Biochemist: Let's open on the surface in question. The target is the hydrogenase maturation factor HypA from an Armatimonadota bacterium, and the binder is a minibinder. It covers a continuous face made of parts of the target's helices, a loop rich in charged and backbone groups, and a strand near the end of the chain. Both the structures and the rankings we discuss are computed; nobody has measured this binding, so every outcome is a prediction.

Target: MHESGPAMQLLNYVLAEAKERGASRVVAIRLNLGAGTGLSPESLDLHFQHVAEGTIAEGARLDTQEVPLVYKCAECGQTTESEDRLVYCPECGQAKLAVQSGEDLQVEAVEFA

Starting binder: NRARNRLRMPIIYSRAQARRQLESYRRQLARLERRFPGGSAAIAATIRELIREFEAFLRGPGDVLVTDPDTGFPIYQ

The predicted pose of the binder on its target:
């Protein structure tokens, strides 16, 4: 029941890529996991292995690199990296942060057989 | 990197991740009060409410906390 969102989206993506290439198996997936997803590499792997059972991605190794949230303050222009969600700009105190990166999961590469 | 038209998805925390984010909100509140005293009452109120929501989740039996990616507040408890 726990969230089939990111893990299922990842599965659907790699299965579509595999079909496009005529691949018979997904061996490994290289990922950038944004801090803004709320997931850990371990949690993502656990959920992915669950949803991948019975598919050609079953047993695929996830090689996950965590990447931080990067914010830019619309008030003072400062850029801030954070491992956690921020409510206000630590430089100027205004609640004017805009996420520039690190809010999603990105697939960098998929290895097929 | 990202498609421009992508919809915002809820942010989902495990219990451990929710605890880490709660600790971050506590640090953010303390820093706000030290660094920007008197000028941030609405922001402080928002952080206190987020703290209360995350604490309530952690006192309950749930395995995941689903939050609004824009506000950070729980959508379902």
């Amino acid at each position: 029941m726990h969230e089939s969102g990111p893990a299922m989206q990842l599965l659907n993506y790699v299965l579509a890529e595999a079909k496009e290439r005529g691949a018979s198996r997904v061996v490994a997936i290289r990922l950038n996991l944004g801090a803004g997803t709320g997931l850990s590499p371990e949690s993502l792997d656990l959920h992915f292995q669950h949803v991948a059972e019975g598919t050609i991605a079953e047993g695929a190794r996830l090689d996950t690199q965590e990447v931080p949230l990067v914010y830019k303050c619309a008030e003072c222009g400062q850029t801030t990296e954070s491992e956690d969600r921020l409510v206000y700009c630590p430089e100027c105190g205004q609640a004017k942060l805009a996420v520039q990166s690190g809010e999603d999961l990105q697939v960098e590469a998929v290895e097929f057989a | 990197n990202r498609a421009r038209n992508r919809l915002r998805m809820p942010i989902i925390y495990s219990r451990a991740q929710a605890r880490r984010q709660l600790e971050s909100y506590r640090r953010q509140l303390a820093r706000l009060e030290r660094r920007f005293p008197g000028g941030s009452a609405a922001i402080a109120a928002t952080i206190r409410e987020l703290i209360r929501e995350f604490e309530a989740f952690l006192r309950g039996p749930g395995d995941v906390l689903v939050t609004d990616p824009d506000t950070g507040f729980p959508i379902y408890q």

Structural biologist: That face has three regions. The target's E83 to A95 loop meets the binder's two helices. Its acidic E103 and D104 lead into the strand L105 to E108, near the binder's first residues. Between them lie G36 to S40 and a few residues near the target's start, including P6 and Q9.

Biochemist: Begin with R to K at position 2, in the binder's leading loop. What does this substitution do?

Structural biologist: It is predicted to leave binding about unchanged, so the starting design remains the current lead. R2 has no steady contact with the target, and K2 only grazes the target's E108. Both side chains are positive, and a swap this peripheral would plausibly matter little.

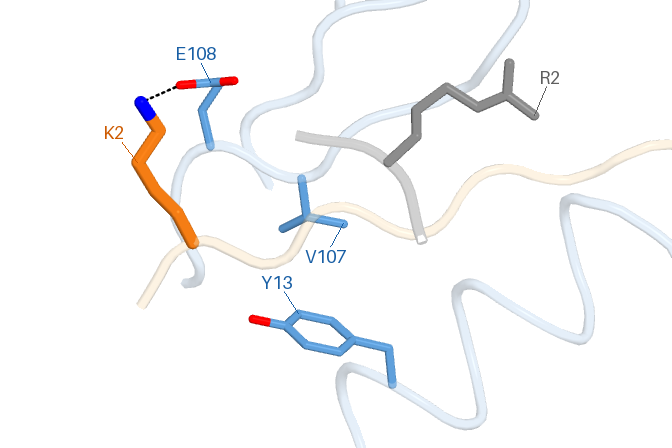
R2K, with the old side chain in gray, the new one in orange and the target's Y13, V107 and E108 in blue. Here and below, any dashes link polar atoms that lie close in one sampled model; a bond that most other predictions lack is treated as absent in the text.

Biochemist: Next, D to E at position 70, in a loop near the binder's C-terminal end.

Structural biologist: No real change is expected, and the current lead stays. The binder's backbone at 70 bonds to the target's R85 with either residue. As that contact doesn't use the side chain, trading one acid for another probably costs little. Elsewhere, R20 gains a salt bridge with the target's D84, while R31 loses its hydrogen bond to the backbone of P90.

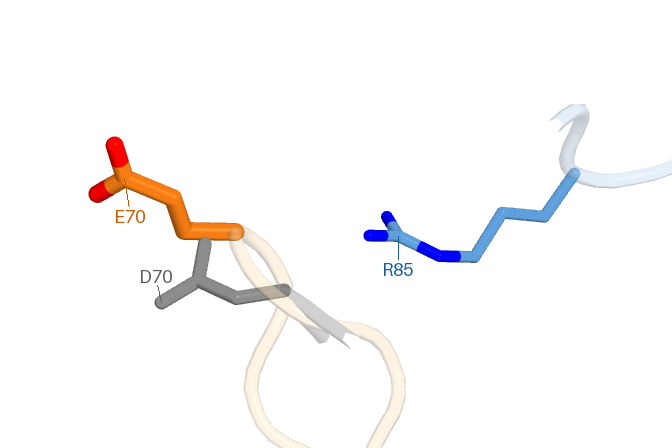
D70E, shown with the target's R85.

Biochemist: Back in the leading loop, consider R to K at position 6.

Structural biologist: This candidate is predicted to bind about as well as the current lead, which is kept. R6 forms a salt bridge with the target's D104. K6 pairs with neighboring E103 instead and rests against D104. The positive charge still finds an acidic partner, which may be why little changes.

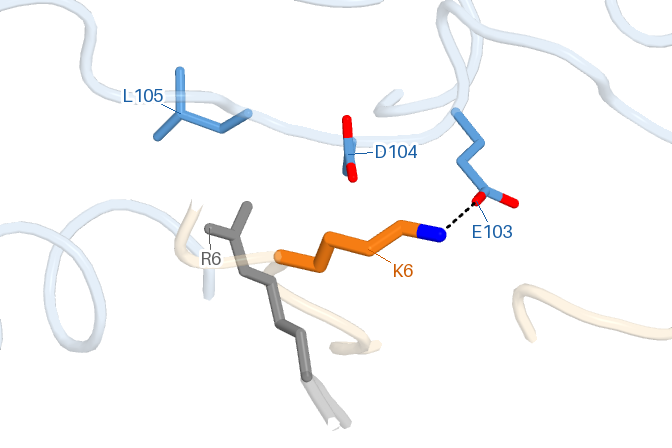
R6K, shown with the target's E103, D104 and L105.

Biochemist: What about I to V at position 11, on the binder's first strand?

Structural biologist: It is predicted to strengthen binding and becomes the current lead. The local contacts don't explain that: I11 touches the target's G36 and T37, whereas the smaller V11 touches only T37. Gains appear elsewhere, with L7 reaching L105 and R20 pairing with D84. They may contribute, but that is an inference.

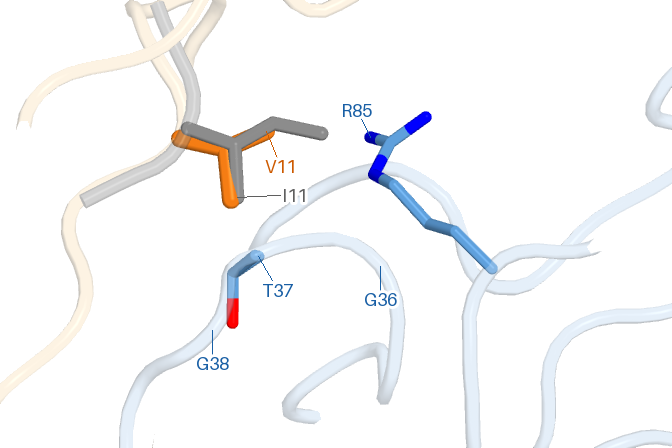
I11V, shown with the target's G36, T37, G38 and R85.

Biochemist: Now a pair: Q to M at position 28, in the middle of the first helix, and P to Q at position 69, in the loop near the C-terminal end.

Structural biologist: Together they are expected to hurt, so neither is carried forward. Q28's side chain hydrogen-bonds to the backbone of the target's R85 and V87. M28 still lies against L86 and Y88, but a nonpolar side chain can't replace those bonds. Q69 keeps the backbone bond to R85 and adds a side-chain bond to the backbone of E103. The R27 salt bridge with D84 also disappears. The loss at 28 is a plausible cause, though the pair doesn't isolate it.

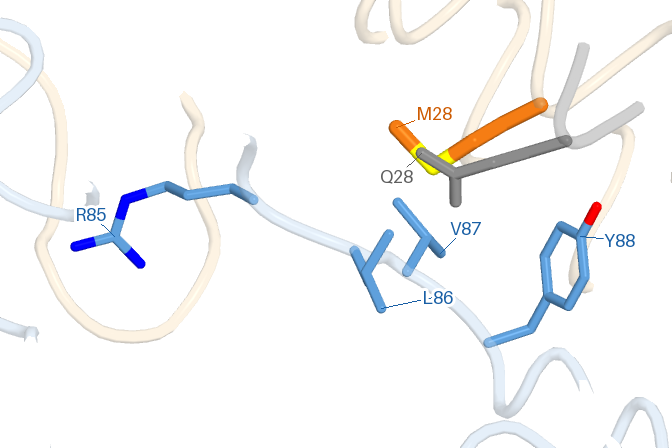
Q28M, from the pair with P69Q, shown with the target's R85, L86, V87 and Y88.

Biochemist: Another pair: A to V at position 3, in the leading loop, and R to M at position 31, late in the first helix.

Structural biologist: Binding is predicted to stay much the same, and the current lead is retained. V3 settles against the target's Y13 and E17, where A3 made only glancing contacts. M31 gives up R31's hydrogen bond to the backbone of P90 and just brushes Y88. R6 also loses its salt bridge with E103. Gains and losses may offset each other, but the pair can't show how much each edit contributes.

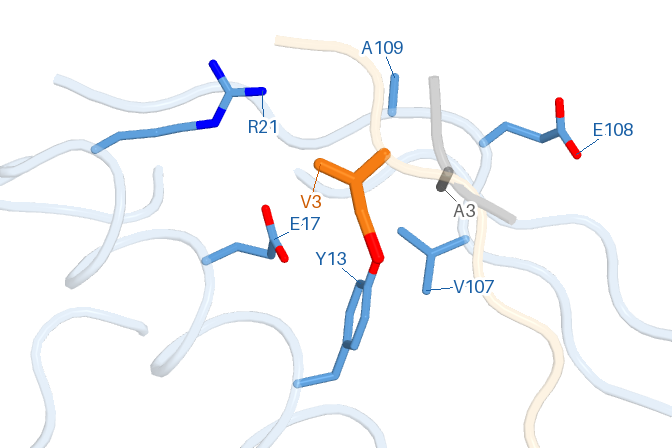
A3V, from the pair with R31M, shown with the target's Y13, E17, R21, V107, E108 and A109.

Biochemist: Try N to H at position 1, the binder's first residue, together with Q to R at position 28.

Structural biologist: This candidate is predicted to weaken binding greatly, and the current lead stands. The model doesn't settle on a trustworthy bound arrangement, so there are no new contacts to interpret. N1 was only skimming the target's R21 and V110, while Q28 was making several contacts. A larger, charged side chain at 28 could be the problem, but the two edits came together.

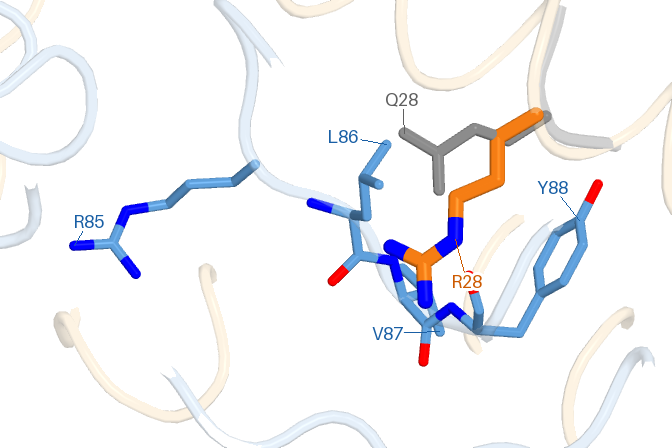
Q28R, from the pair with N1H, laid onto the earlier design's pose with the target's R85, L86, V87 and Y88.

Biochemist: On the second helix, take L to W at position 50.

Structural biologist: It is expected to hurt, so L50 stays. W50 actually makes firmer contact with the target's V87 than L50 does. Meanwhile, Q21 loses its contact with R85, and F36 loses P90. The bulk of tryptophan may disturb its surroundings, so more local contact doesn't guarantee a better prediction.

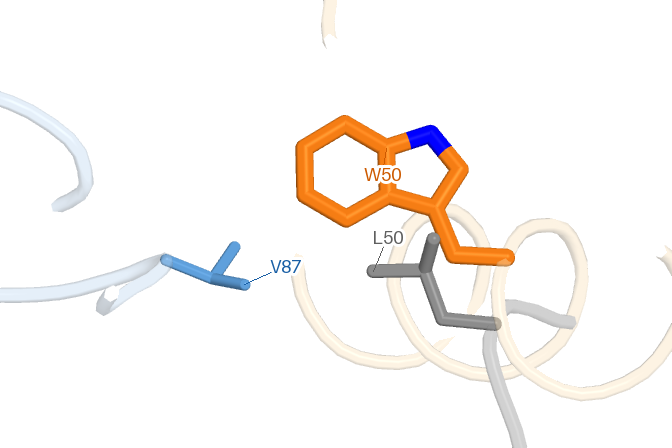
L50W, shown with the target's V87.

Biochemist: Two neighbors on the first helix now: S to H at position 24 and Y to F at position 25.

Structural biologist: The pair is predicted to weaken binding by a wide margin and is not adopted. Oddly, both new side chains keep the old contacts: position 24 with the target's D84, and position 25 with V87. The recorded losses lie elsewhere, including the R27 salt bridge with D84 and R31's bond to the backbone of P90. The local contacts don't explain the size of the drop, and nothing here separates the two edits.

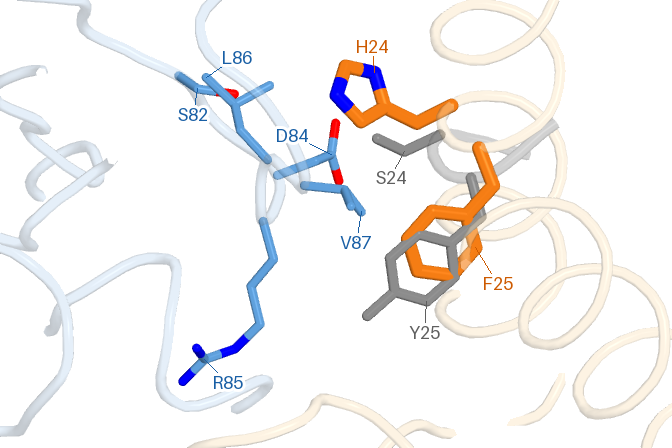
S24H and Y25F, shown with the target's S82, D84, R85, L86 and V87.

Biochemist: Then position 24 alone, S to E.

Structural biologist: On its own, this substitution is expected to hurt, and S24 is kept. E24 still touches the target's D84, but now sets one negative charge near another. Repulsion is a reasonable explanation. The salt bridge between R27 and that same D84 is lost too, despite new contacts from L7 to V107 and M9 to L105.

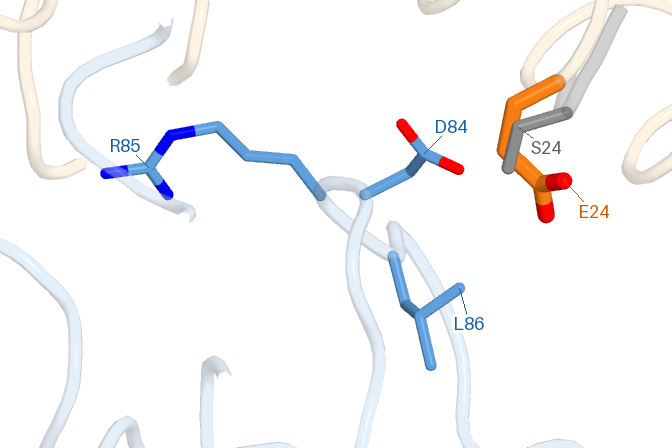
S24E, shown with the target's D84, R85 and L86.

Biochemist: Return to position 31, this time with R to H.

Structural biologist: Little change is predicted, so the current lead holds. R31 hydrogen-bonds to the backbone of the target's P90. H31 rests against P90 and hydrogen-bonds to Y88 instead. One polar contact replaces another, which fits the flat result.

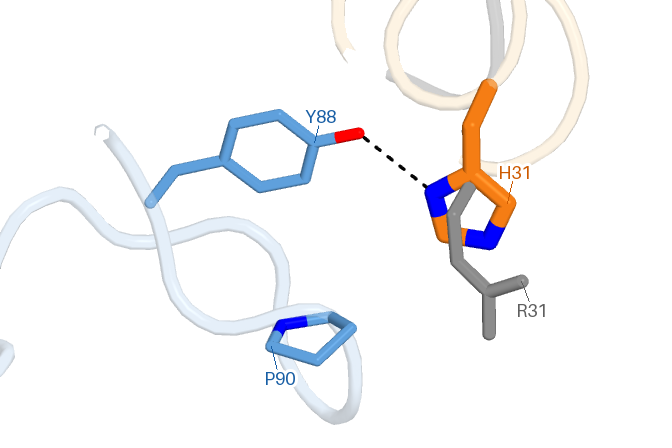
R31H, shown with the target's Y88 and P90.

Biochemist: And position 2 again, R to F?

Structural biologist: Binding is expected to be about equal, and R2 remains. F2 reaches the target's A109 and V110, and its backbone bonds to the target's R21. At the same time, M9 gains L105 while L7 loses it. The new nonpolar contact may simply be too far out on the edge to count for much.

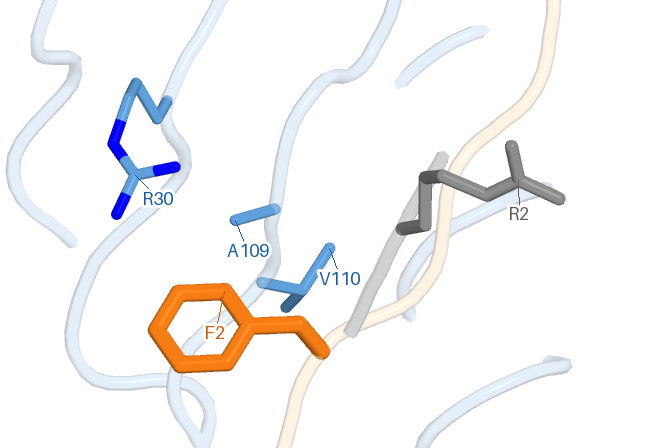
R2F, shown with the target's R30, A109 and V110.

Biochemist: Position 28 once more, by itself: Q to D.

Structural biologist: It is predicted to weaken binding, so Q28 is retained. D28 keeps the backbone bond to the target's Y88, but loses the side-chain bonds to the backbone of R85 and V87, along with the contact with L86. Aspartate is shorter and negatively charged, a likely poor substitute here. R27 also loses D84, though R20 gains a bond to the backbone of E83.

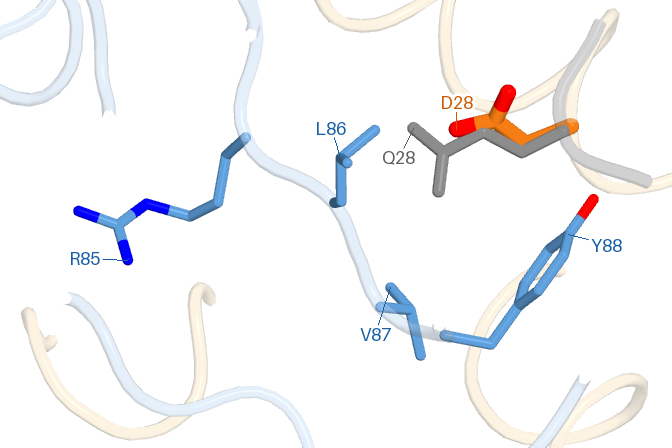
Q28D, shown with the target's R85, L86, V87 and Y88.

Biochemist: In the leading loop, just before the first strand, consider M to F at position 9.

Structural biologist: This is expected to help, and F9 joins V11 in the current lead. M9 lies against the target's P6 and Q9. F9 keeps P6 and adds T37, L39 and L105. A larger aromatic side chain suits this largely nonpolar patch, which probably outweighs losing R6's salt bridge with E103 and F36's contact with P90.

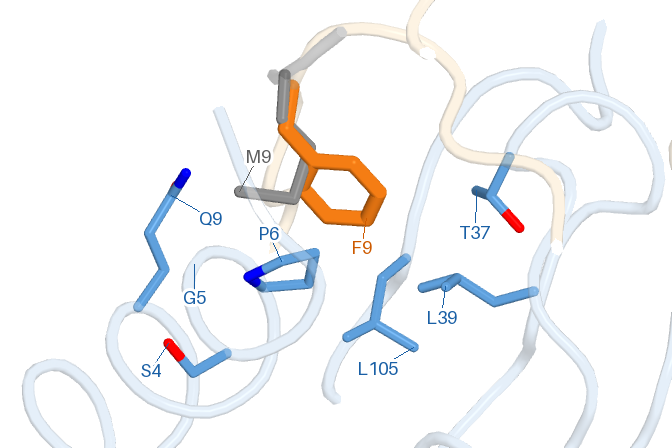
M9F, shown with the target's S4, G5, P6, Q9, T37, L39 and L105.

Biochemist: Now F to Y at position 36, in the loop between the binder's helices.

Structural biologist: It is predicted to make no clear difference, and F36 stays. F36 lies against the target's Y88, E91, C92 and G93. Y36 keeps C92 and G93 and hydrogen-bonds to the backbone of P90, E91 and C92. The added polar bonds may only compensate for the reduced packing.

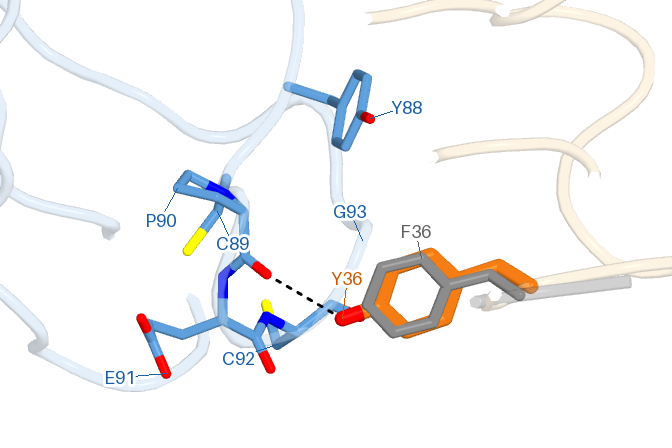
F36Y, shown with the target's Y88, C89, P90, E91, C92 and G93.

Biochemist: One more pair: R to T at position 6 and P to R at position 69.

Structural biologist: Together they are predicted to strengthen binding, and both enter the current lead. T6 still touches the target's D104 and Q106, but gives up R6's salt bridge and hydrogen bond. R69 forms salt bridges with E103 and D104, and bonds to the backbone of E103. R8 also pairs with D104. Positive charge beside two acids makes sense, but the pair doesn't reveal which edit matters more.

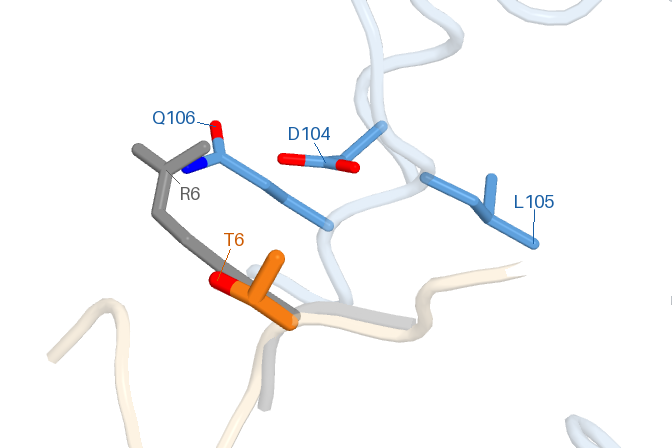
R6T, from the pair with P69R, shown with the target's D104, L105 and Q106.

Biochemist: Which design finishes as the best, and what does it carry?

Structural biologist: The current lead does, with T6, F9, V11 and R69. It is predicted to bind far better than the starting design.

Final binder: NRARNTLRFPVIYSRAQARRQLESYRRQLARLERRFPGGSAAIAATIRELIREFEAFLRGPGDVLVTDRDTGFPIYQ

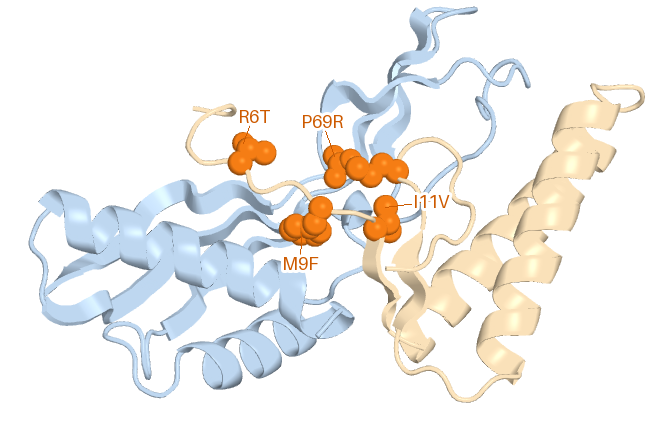
The whole final complex, with the target in pale blue, the binder in pale orange and the side chains that differ from the start as orange spheres.

Biochemist: So what does this target want from a binder?

Structural biologist: Along the target's R85 to Y88 stretch, the predictions favor a neutral, polar Q28 that can bond to the backbone. D28 alone is expected to hurt, and M28 and R28 both appear in weakened pairs. At 24, they favor small S24 beside D84 and warn against adding negative charge. Y25 is best kept for now, though F25 was tried only alongside H24.

Around P6, T37, L39 and L105, they favor a large aromatic at 9, and V over I at 11, even though the contacts at 11 don't say why. Near E103 and D104, positive charge looks useful. R69 is promising, but its benefit remains tied to T6.

Biochemist: And where is there freedom, or risk?

Structural biologist: Positions 2 and 31 appear tolerant, as does 70 between its two acids, and 36 accepts either F or Y. At 50, the predictions favor L over bulky W. R20 and R27 both pair with D84 in the final model. Neither was substituted, but several weakened candidates lose the R27 pairing, so preserving it seems prudent. Above all, avoid giving up bonds to the target's backbone at 28, placing acids beside D84, or adding bulk merely to gain one more contact.